Editing a Minibinder Against an RNA Polymerase Sigma Factor

The starting design was a helical minibinder of 63 residues that laid its first and third helices against an RNA polymerase sigma factor from Calycomorphotria hydatis. All structures and binding outcomes here were computed, and none was measured.

Target sequence: MSPIPRPFETHDTSGGGAHDSRRKSLFTNEFASSYWQVYAYVLTLVPQGNDADDVMQDVAVVLWEKFDEFEPGTSFGNWARAIAFRVARAFARKKTKSLGYGLDEDVLRQLAQVQSGTSELLELRQAYLNECLDRLSADDRNFVFACESKHGSVAELARQQKKPQRKLYHRLDRIRQRLAACVQHFLAKGDME

Starting binder sequence: MSDQEILEKFKRVASLIYEGTPESLDEAEEIIKELRAVGNYGIDYYVQPLQQVVNMKKRKLAQ

Backbone model:
């Protein structure tokens, strides 16, 4: 268990002022609205599907730590992807350094550049993401879309449905886990042959 | 295999994937086998996604 951080978890030590509570609420809403976009982007940056989940956790931590640097009224998704790029590149560098013993670091860097510039890999991963979204039920697919649209938010959906926000975040988390598992399944099939 | 040969083979694989014909994908797969035969984890880490693309494109052509 290592879920994406949410402000409604019981580990909140309630000592912050109204600024801290508002900061958490704003962050959680922005992150929920951009999660799938950032995940899809991270998949284009890491070779292994399992690495995507670990990178996303690191990304979430950094996004939270740097949230005061985010300019309201601009695209959170674009800002988050810029941070995700840096986090994913740092992750890949550490991984390669531990695995690439015996090769010149410049060679490894050039291999990474060739891979990242291969548009067919990006297209493949996007196709897998789209297929996995299509395999969701219509209800689940519409729910994810509403959470990820620039006009939707988990808070607004919770209000409209008269449900606690935590129930919608739990549902969204379960759907994200199913989507990630689906994508990993397709990536594993691509490794066979 | 020298570091320069590895780089050239890697770039060749990317080019063959772009071309995307059955013949080019077969050649890409042979080069990937040569790269994997080196037995270096850094090569394997970066070549694996290219193998995934070759496999998918070959599967798509077979449909």

The binder's first helix lay along the target's Val107, Gln110, Leu111, Val114 and Glu120. Its third helix stretched from the target's Pro47 and Leu99, past Gln115 and Leu121, to Gly190 and Asp191. Each new design was made from the best so far, called the template, and compared with it.

The first design carried I17H/V53A/R59T. Ile17 and Val53 had both rested on the target's Glu120, Val53 also met Leu121, and Arg59 only grazed the target. The verdict was greatly reduced predicted binding. No reliable bound arrangement emerged, so the loss could not be traced to one edit.

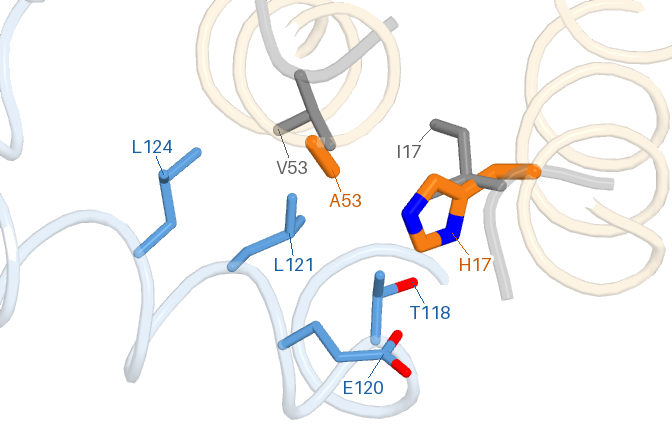
V53A and I17H near the target's Glu120 and Leu121, with old side chains gray, new ones orange and target residues blue. Throughout, dashed lines are the polar contacts of just the one model drawn; the description keeps to bonds found in a majority of the models.

Y45W enlarged a tyrosine that had lain against the target's Pro47, Gln48, Lys95 and Leu99. This variant showed reduced binding in the model. The tryptophan met only Pro47 and Ala92, and the binder lost hydrogen bonds to the target's Thr96 and Tyr101. The larger ring apparently fitted poorly in this setting.

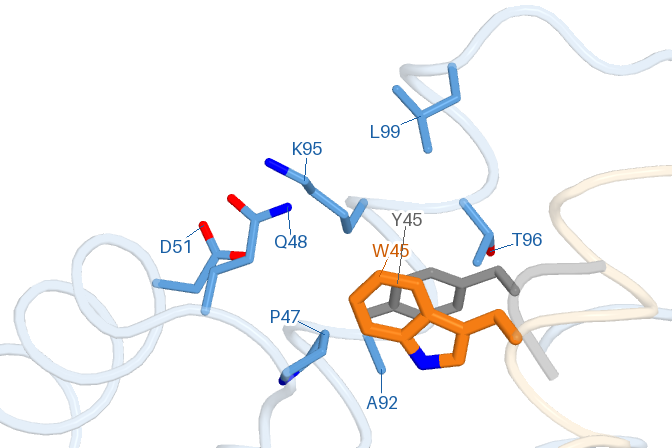
Y45W among the target's Pro47, Ala92, Lys95 and Leu99.

Y45M/Q52Y/N55K changed the same tyrosine, along with Gln52, which touched the target's Gly190 and Asp191, and Asn55, which hydrogen-bonded to the Gly190 backbone. Introducing these edits sharply decreased predicted affinity. The binder found no dependable placement, leaving no contacts to interpret.

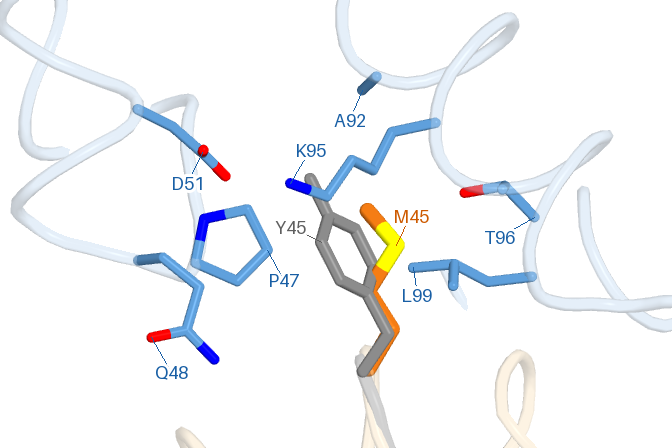
Y45M, laid onto the earlier design's pose, near the target's Pro47, Lys95 and Leu99.

Y45L/N55D/M56F replaced Tyr45 and Asn55 again, together with Met56, which lay on the target's Leu124. The combination lowered computed affinity. Phe56 kept that contact and reached the target's Ala127, but the binder's Leu45 and Asp55 made only glancing contact. Leucine probably could not cover the surface that the aromatic ring had occupied.

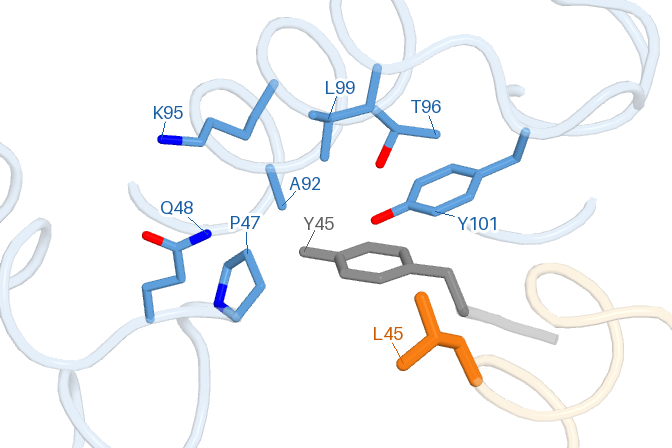
Y45L near the target's Pro47, Lys95 and Leu99.

Y41P/G42Q/Y45W altered the start of the third helix. All three original residues had met the target's Leu99, Gly42 through a backbone hydrogen bond. With these edits, the binder was predicted to bind better, and this design became the template.

Pro41 rested on the target's Thr96, while Gln42 hydrogen-bonded to the backbone of Leu103 and touched Leu108. Trp45 now nestled among the target's Val46, Pro47, Asp51, Phe91, Ala92, Lys95 and Thr96. Since Y45W alone had been unfavorable, the neighboring edits plausibly let the ring settle differently. Proline often suits the start of a helix, but its contribution could not be separated from the glutamine's.

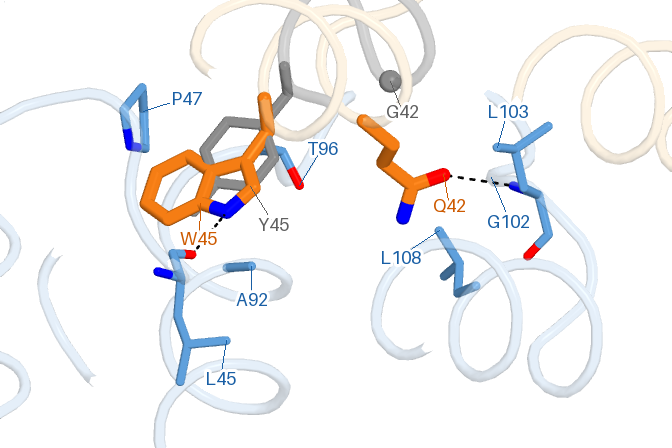
Y45W and G42Q with the target's Pro47, Ala92, Thr96, Leu103 and Leu108.

I17K put a positive charge where isoleucine had lain against the target's Glu120. The modelled binder was much looser than the template. Lys17 did form a salt bridge with Glu120, but the binder's Lys11 left the target's Val114. An exposed ion pair may have been poor compensation for the isoleucine's nonpolar packing.

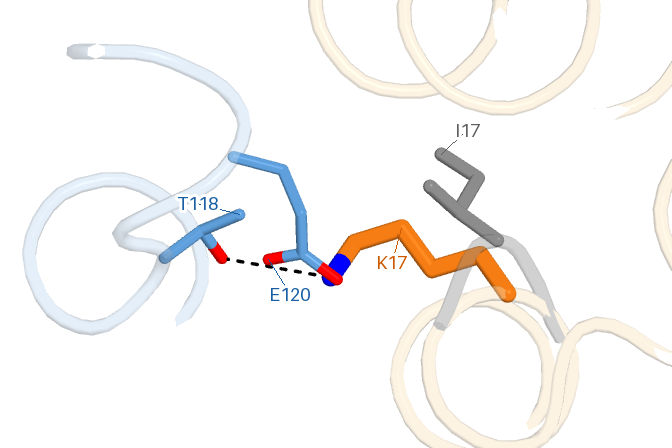
I17K beside the target's Thr118 and Glu120.

Q42I/W45F/Q52E replaced the glutamine bonded to the target's Leu103, the newly seated tryptophan, and Gln52, now bonded to the target's Arg125 and Leu187. The verdict was a large fall in predicted binding. Ile42 found nonpolar contacts but could not make a side-chain hydrogen bond, Phe45 retained only the target's Pro47, and Glu52 scarcely engaged. Any of these losses could have contributed.

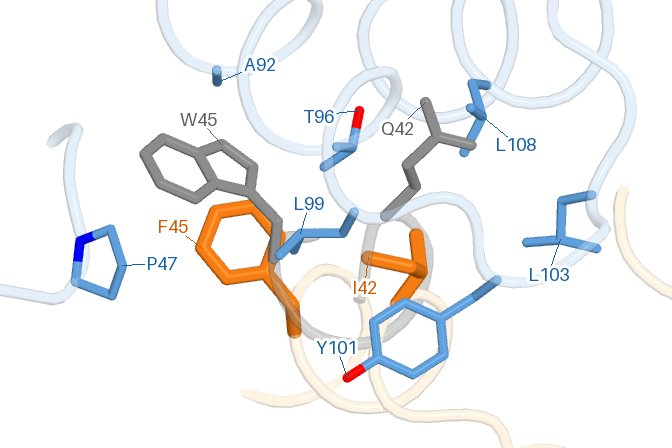
W45F and Q42I near the target's Pro47, Thr96, Tyr101 and Leu103.

K11V shortened a lysine that lay across the target's Val114. The variant showed far weaker computed binding. Valine hardly reached Val114, suggesting that lysine's long hydrocarbon stem supplied useful packing, although so small a contact change did not fully explain the drop.

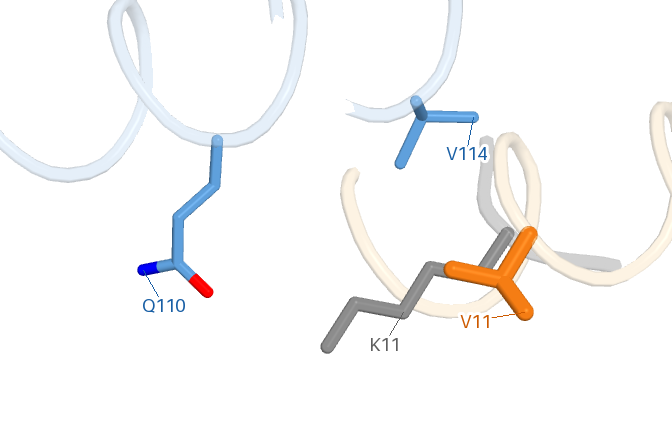
K11V beside the target's Gln110 and Val114.

F10Y added a hydroxyl to a ring resting on the target's Leu111 and Val114. Introducing it increased predicted affinity, and the design became the template. Tyr10 kept the same partners and showed no new hydrogen bond, so the contacts left the gain unexplained.

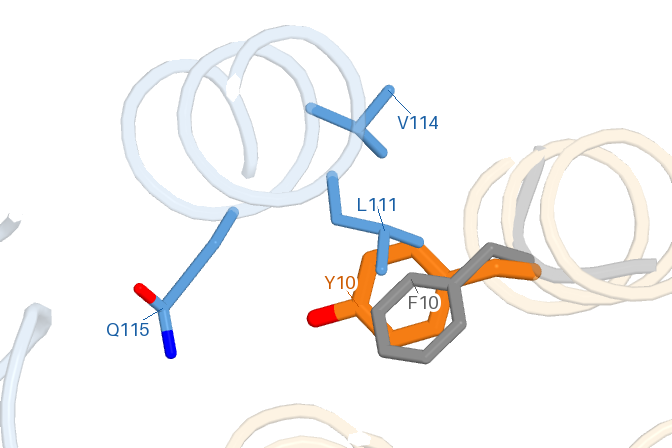
F10Y with the target's Leu111, Val114 and Gln115.

K33R exchanged positive residues on the binder's second helix, at a position without lasting target contact. It kept computed affinity about the same, and the template was retained. Arginine likewise stayed clear of the target. The hydrogen bond from the binder's Asn55 to the target's Gly190 disappeared at little apparent cost.

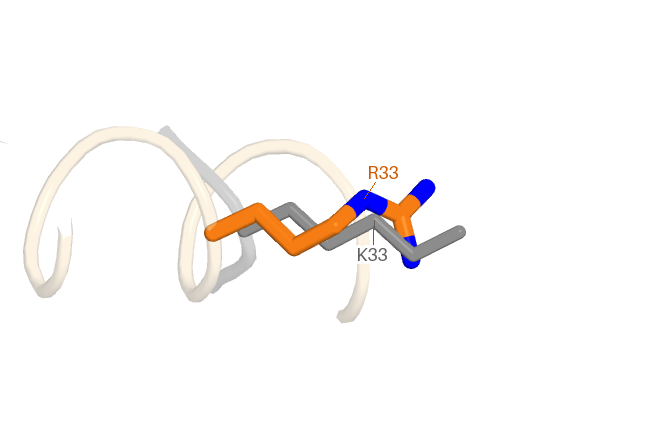
K33R, with no target residue close enough to be drawn.

D3W/Y10M/P49V changed Asp3, which touched the target's Leu103 and Val107 and bonded to the Asp104 backbone, as well as Tyr10 on the target's Leu111 and Val114, and Pro49 on its Leu121. With these edits, the binder was expected to bind far worse. No credible complex was obtained, and the individual effects remained unknown.

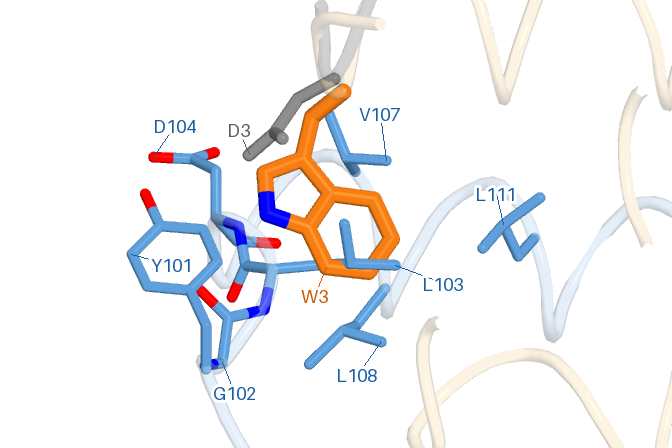
D3W, laid onto the earlier design's pose, near the target's Leu103, Asp104 and Val107.

I31L altered a second-helix residue that made no persistent contact with the target. The modelled binder was roughly on par with the template, and the edit was not kept. Leu31 also stayed off the interface. Hydrogen bonds to the target's Asp191 and Leu45 dropped away, suggesting that they were not essential.

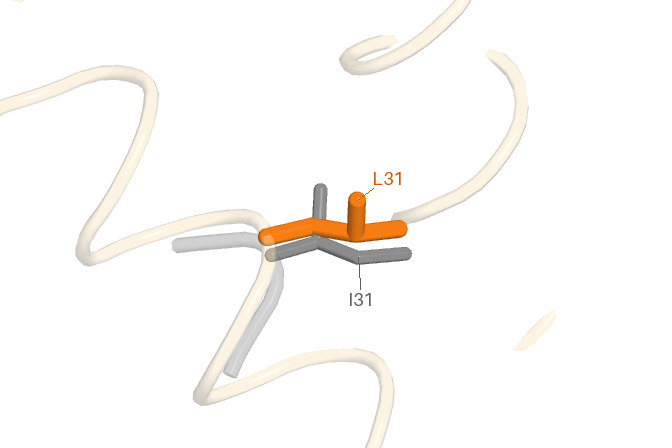
I31L, with no target residue within drawing range.

Y46I/Q52I/R59Q removed a ring lying on the target's Leu111, Ala112 and Gln115, a glutamine now bonded to its Arg125 and Asp191, and an arginine paired with its Glu193. The verdict was much poorer predicted binding. Ile46 reached only Leu111, and Gln59 had no stable partner. Ile52 packed against the target's Leu124, Tyr128 and Leu187, which apparently could not offset the lost aromatic and polar contacts.

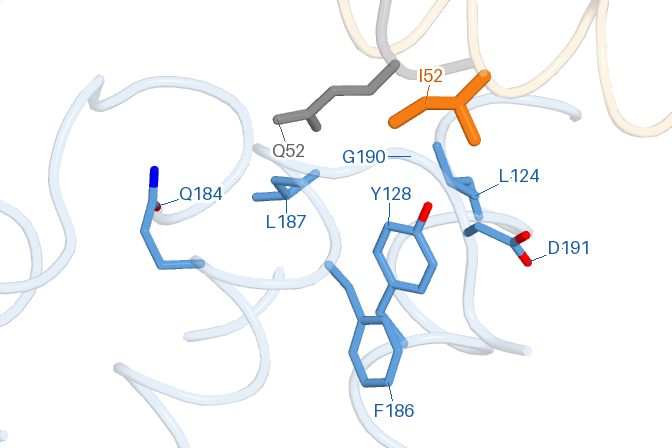
Q52I among the target's Leu124, Tyr128, Leu187 and Gly190.

K11G/Q42F/R59M replaced the binder's partners for the target's Val114, Leu103 backbone and Glu193, respectively. This variant showed greatly reduced binding in the model. Gly11 only brushed Val114, Phe42 lay on the target's Lys95, Thr96 and Leu99 without the hydrogen bond, and Met59 touched Glu193 with no charge to pair. The result agreed with K11V, though all three edits may have mattered.

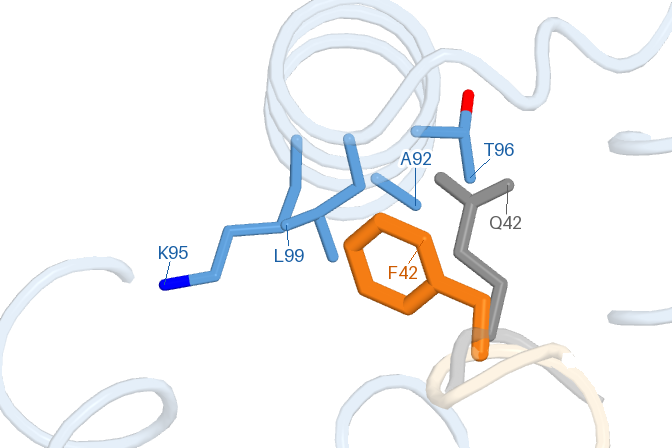
Q42F near the target's Lys95, Thr96 and Leu99, with the old binder laid onto the new pose.

L7A/L50R/N55L changed Leu7, which lay on the target's Gln110 and Leu111, Leu50, which skimmed its Thr118 and Leu121, and Asn55, bonded to its Gly190. Introducing them steeply decreased predicted affinity. Arg50 gained a hydrogen bond to Thr118, but Ala7 no longer reached Leu111 and Leu55 lost contact. The lost packing plausibly outweighed the new bond.

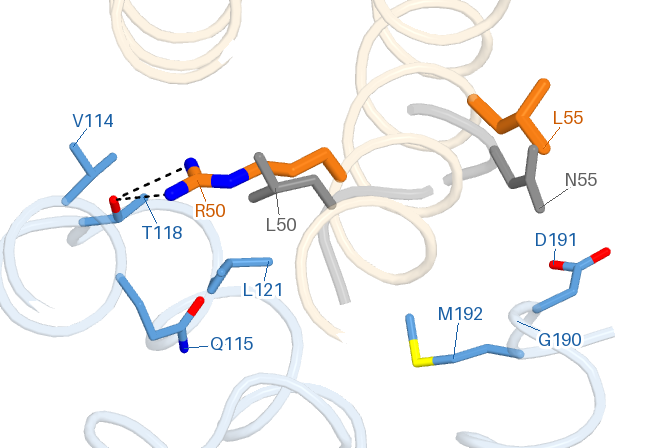
L50R and N55L near the target's Thr118, Leu121 and Gly190.

S15A removed a hydroxyl from a first-helix position with no sustained target contact. It left computed affinity essentially unchanged and was not carried forward. Alanine also had no steady partner, which probably explained the tolerance.

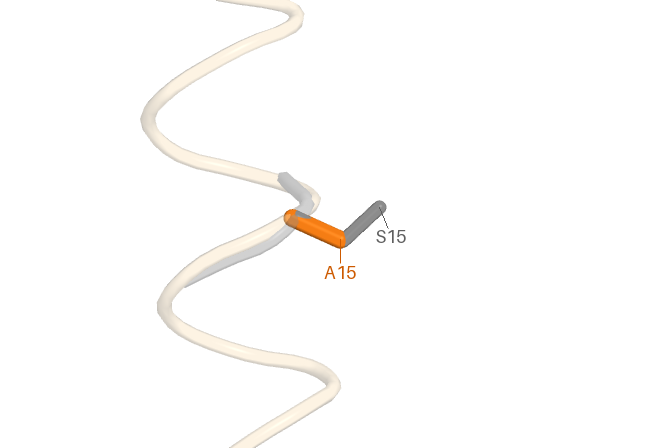
S15A, with no target residue near enough to appear.

W45Y/Q52R/V53L restored the original tyrosine in place of the tryptophan beside the target's Phe91 and Ala92. It also replaced Gln52, bonded to the target's Arg125 and Asp191, and Val53, which lay on its Glu120 and Leu121. With these edits, the binder was predicted to bind worse. Tyr45 bonded to the target's Asp51 but missed Phe91 and Ala92, Arg52 paired with Asp191 but lost Arg125, and Leu53 added the target's Leu124. The new contacts seemingly did not repay those surrendered.

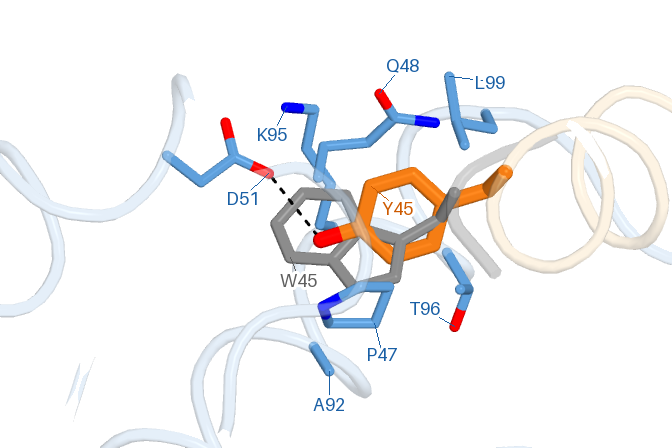
W45Y among the target's Pro47, Asp51, Ala92 and Lys95.

The best design overall therefore carried F10Y/Y41P/G42Q/Y45W. It was predicted to bind far better than the starting design, with a confidently modelled interface.

Final binder sequence: MSDQEILEKYKRVASLIYEGTPESLDEAEEIIKELRAVGNPQIDWYVQPLQQVVNMKKRKLAQ

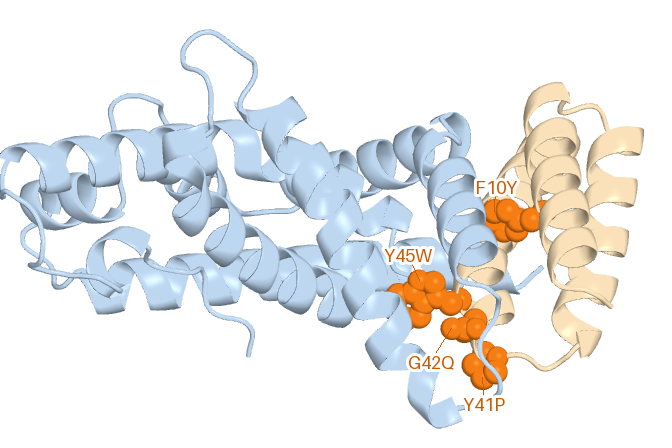
The final complex, with the target pale blue, the binder pale orange and the side chains that differ from the start as orange spheres.

For this target, the predictions favored tryptophan at binder position 45, seated among the target's Pro47, Phe91, Ala92, Lys95 and Thr96, but only in the company of Pro41 and Gln42, whose amide could bond to the target's Leu103 backbone. They also favored broad packing on the target's helix around Leu111 and Val114, supplied by the binder's Leu7, Tyr10, Tyr46 and the long side chain of Lys11. At binder position 17, nonpolar isoleucine was preferred to lysine, despite the nearby acid.

Farther along, the best design placed Pro49, Val53 and Met56 against the target's Leu121 and Leu124, and polar Gln48, Gln52, Asn55 and Arg59 toward its Arg125 and the stretch from Gly190 to Glu193. Every design that replaced Gln52 fared worse, though always with other edits present, while conservative edits at binder positions 15, 31 and 33 made little difference. The predictions argued against shortening the side chains that supplied packing, against hydrophobic replacements at 42 and 52, and against trading a well-seated side chain for a new salt bridge or hydrogen bond.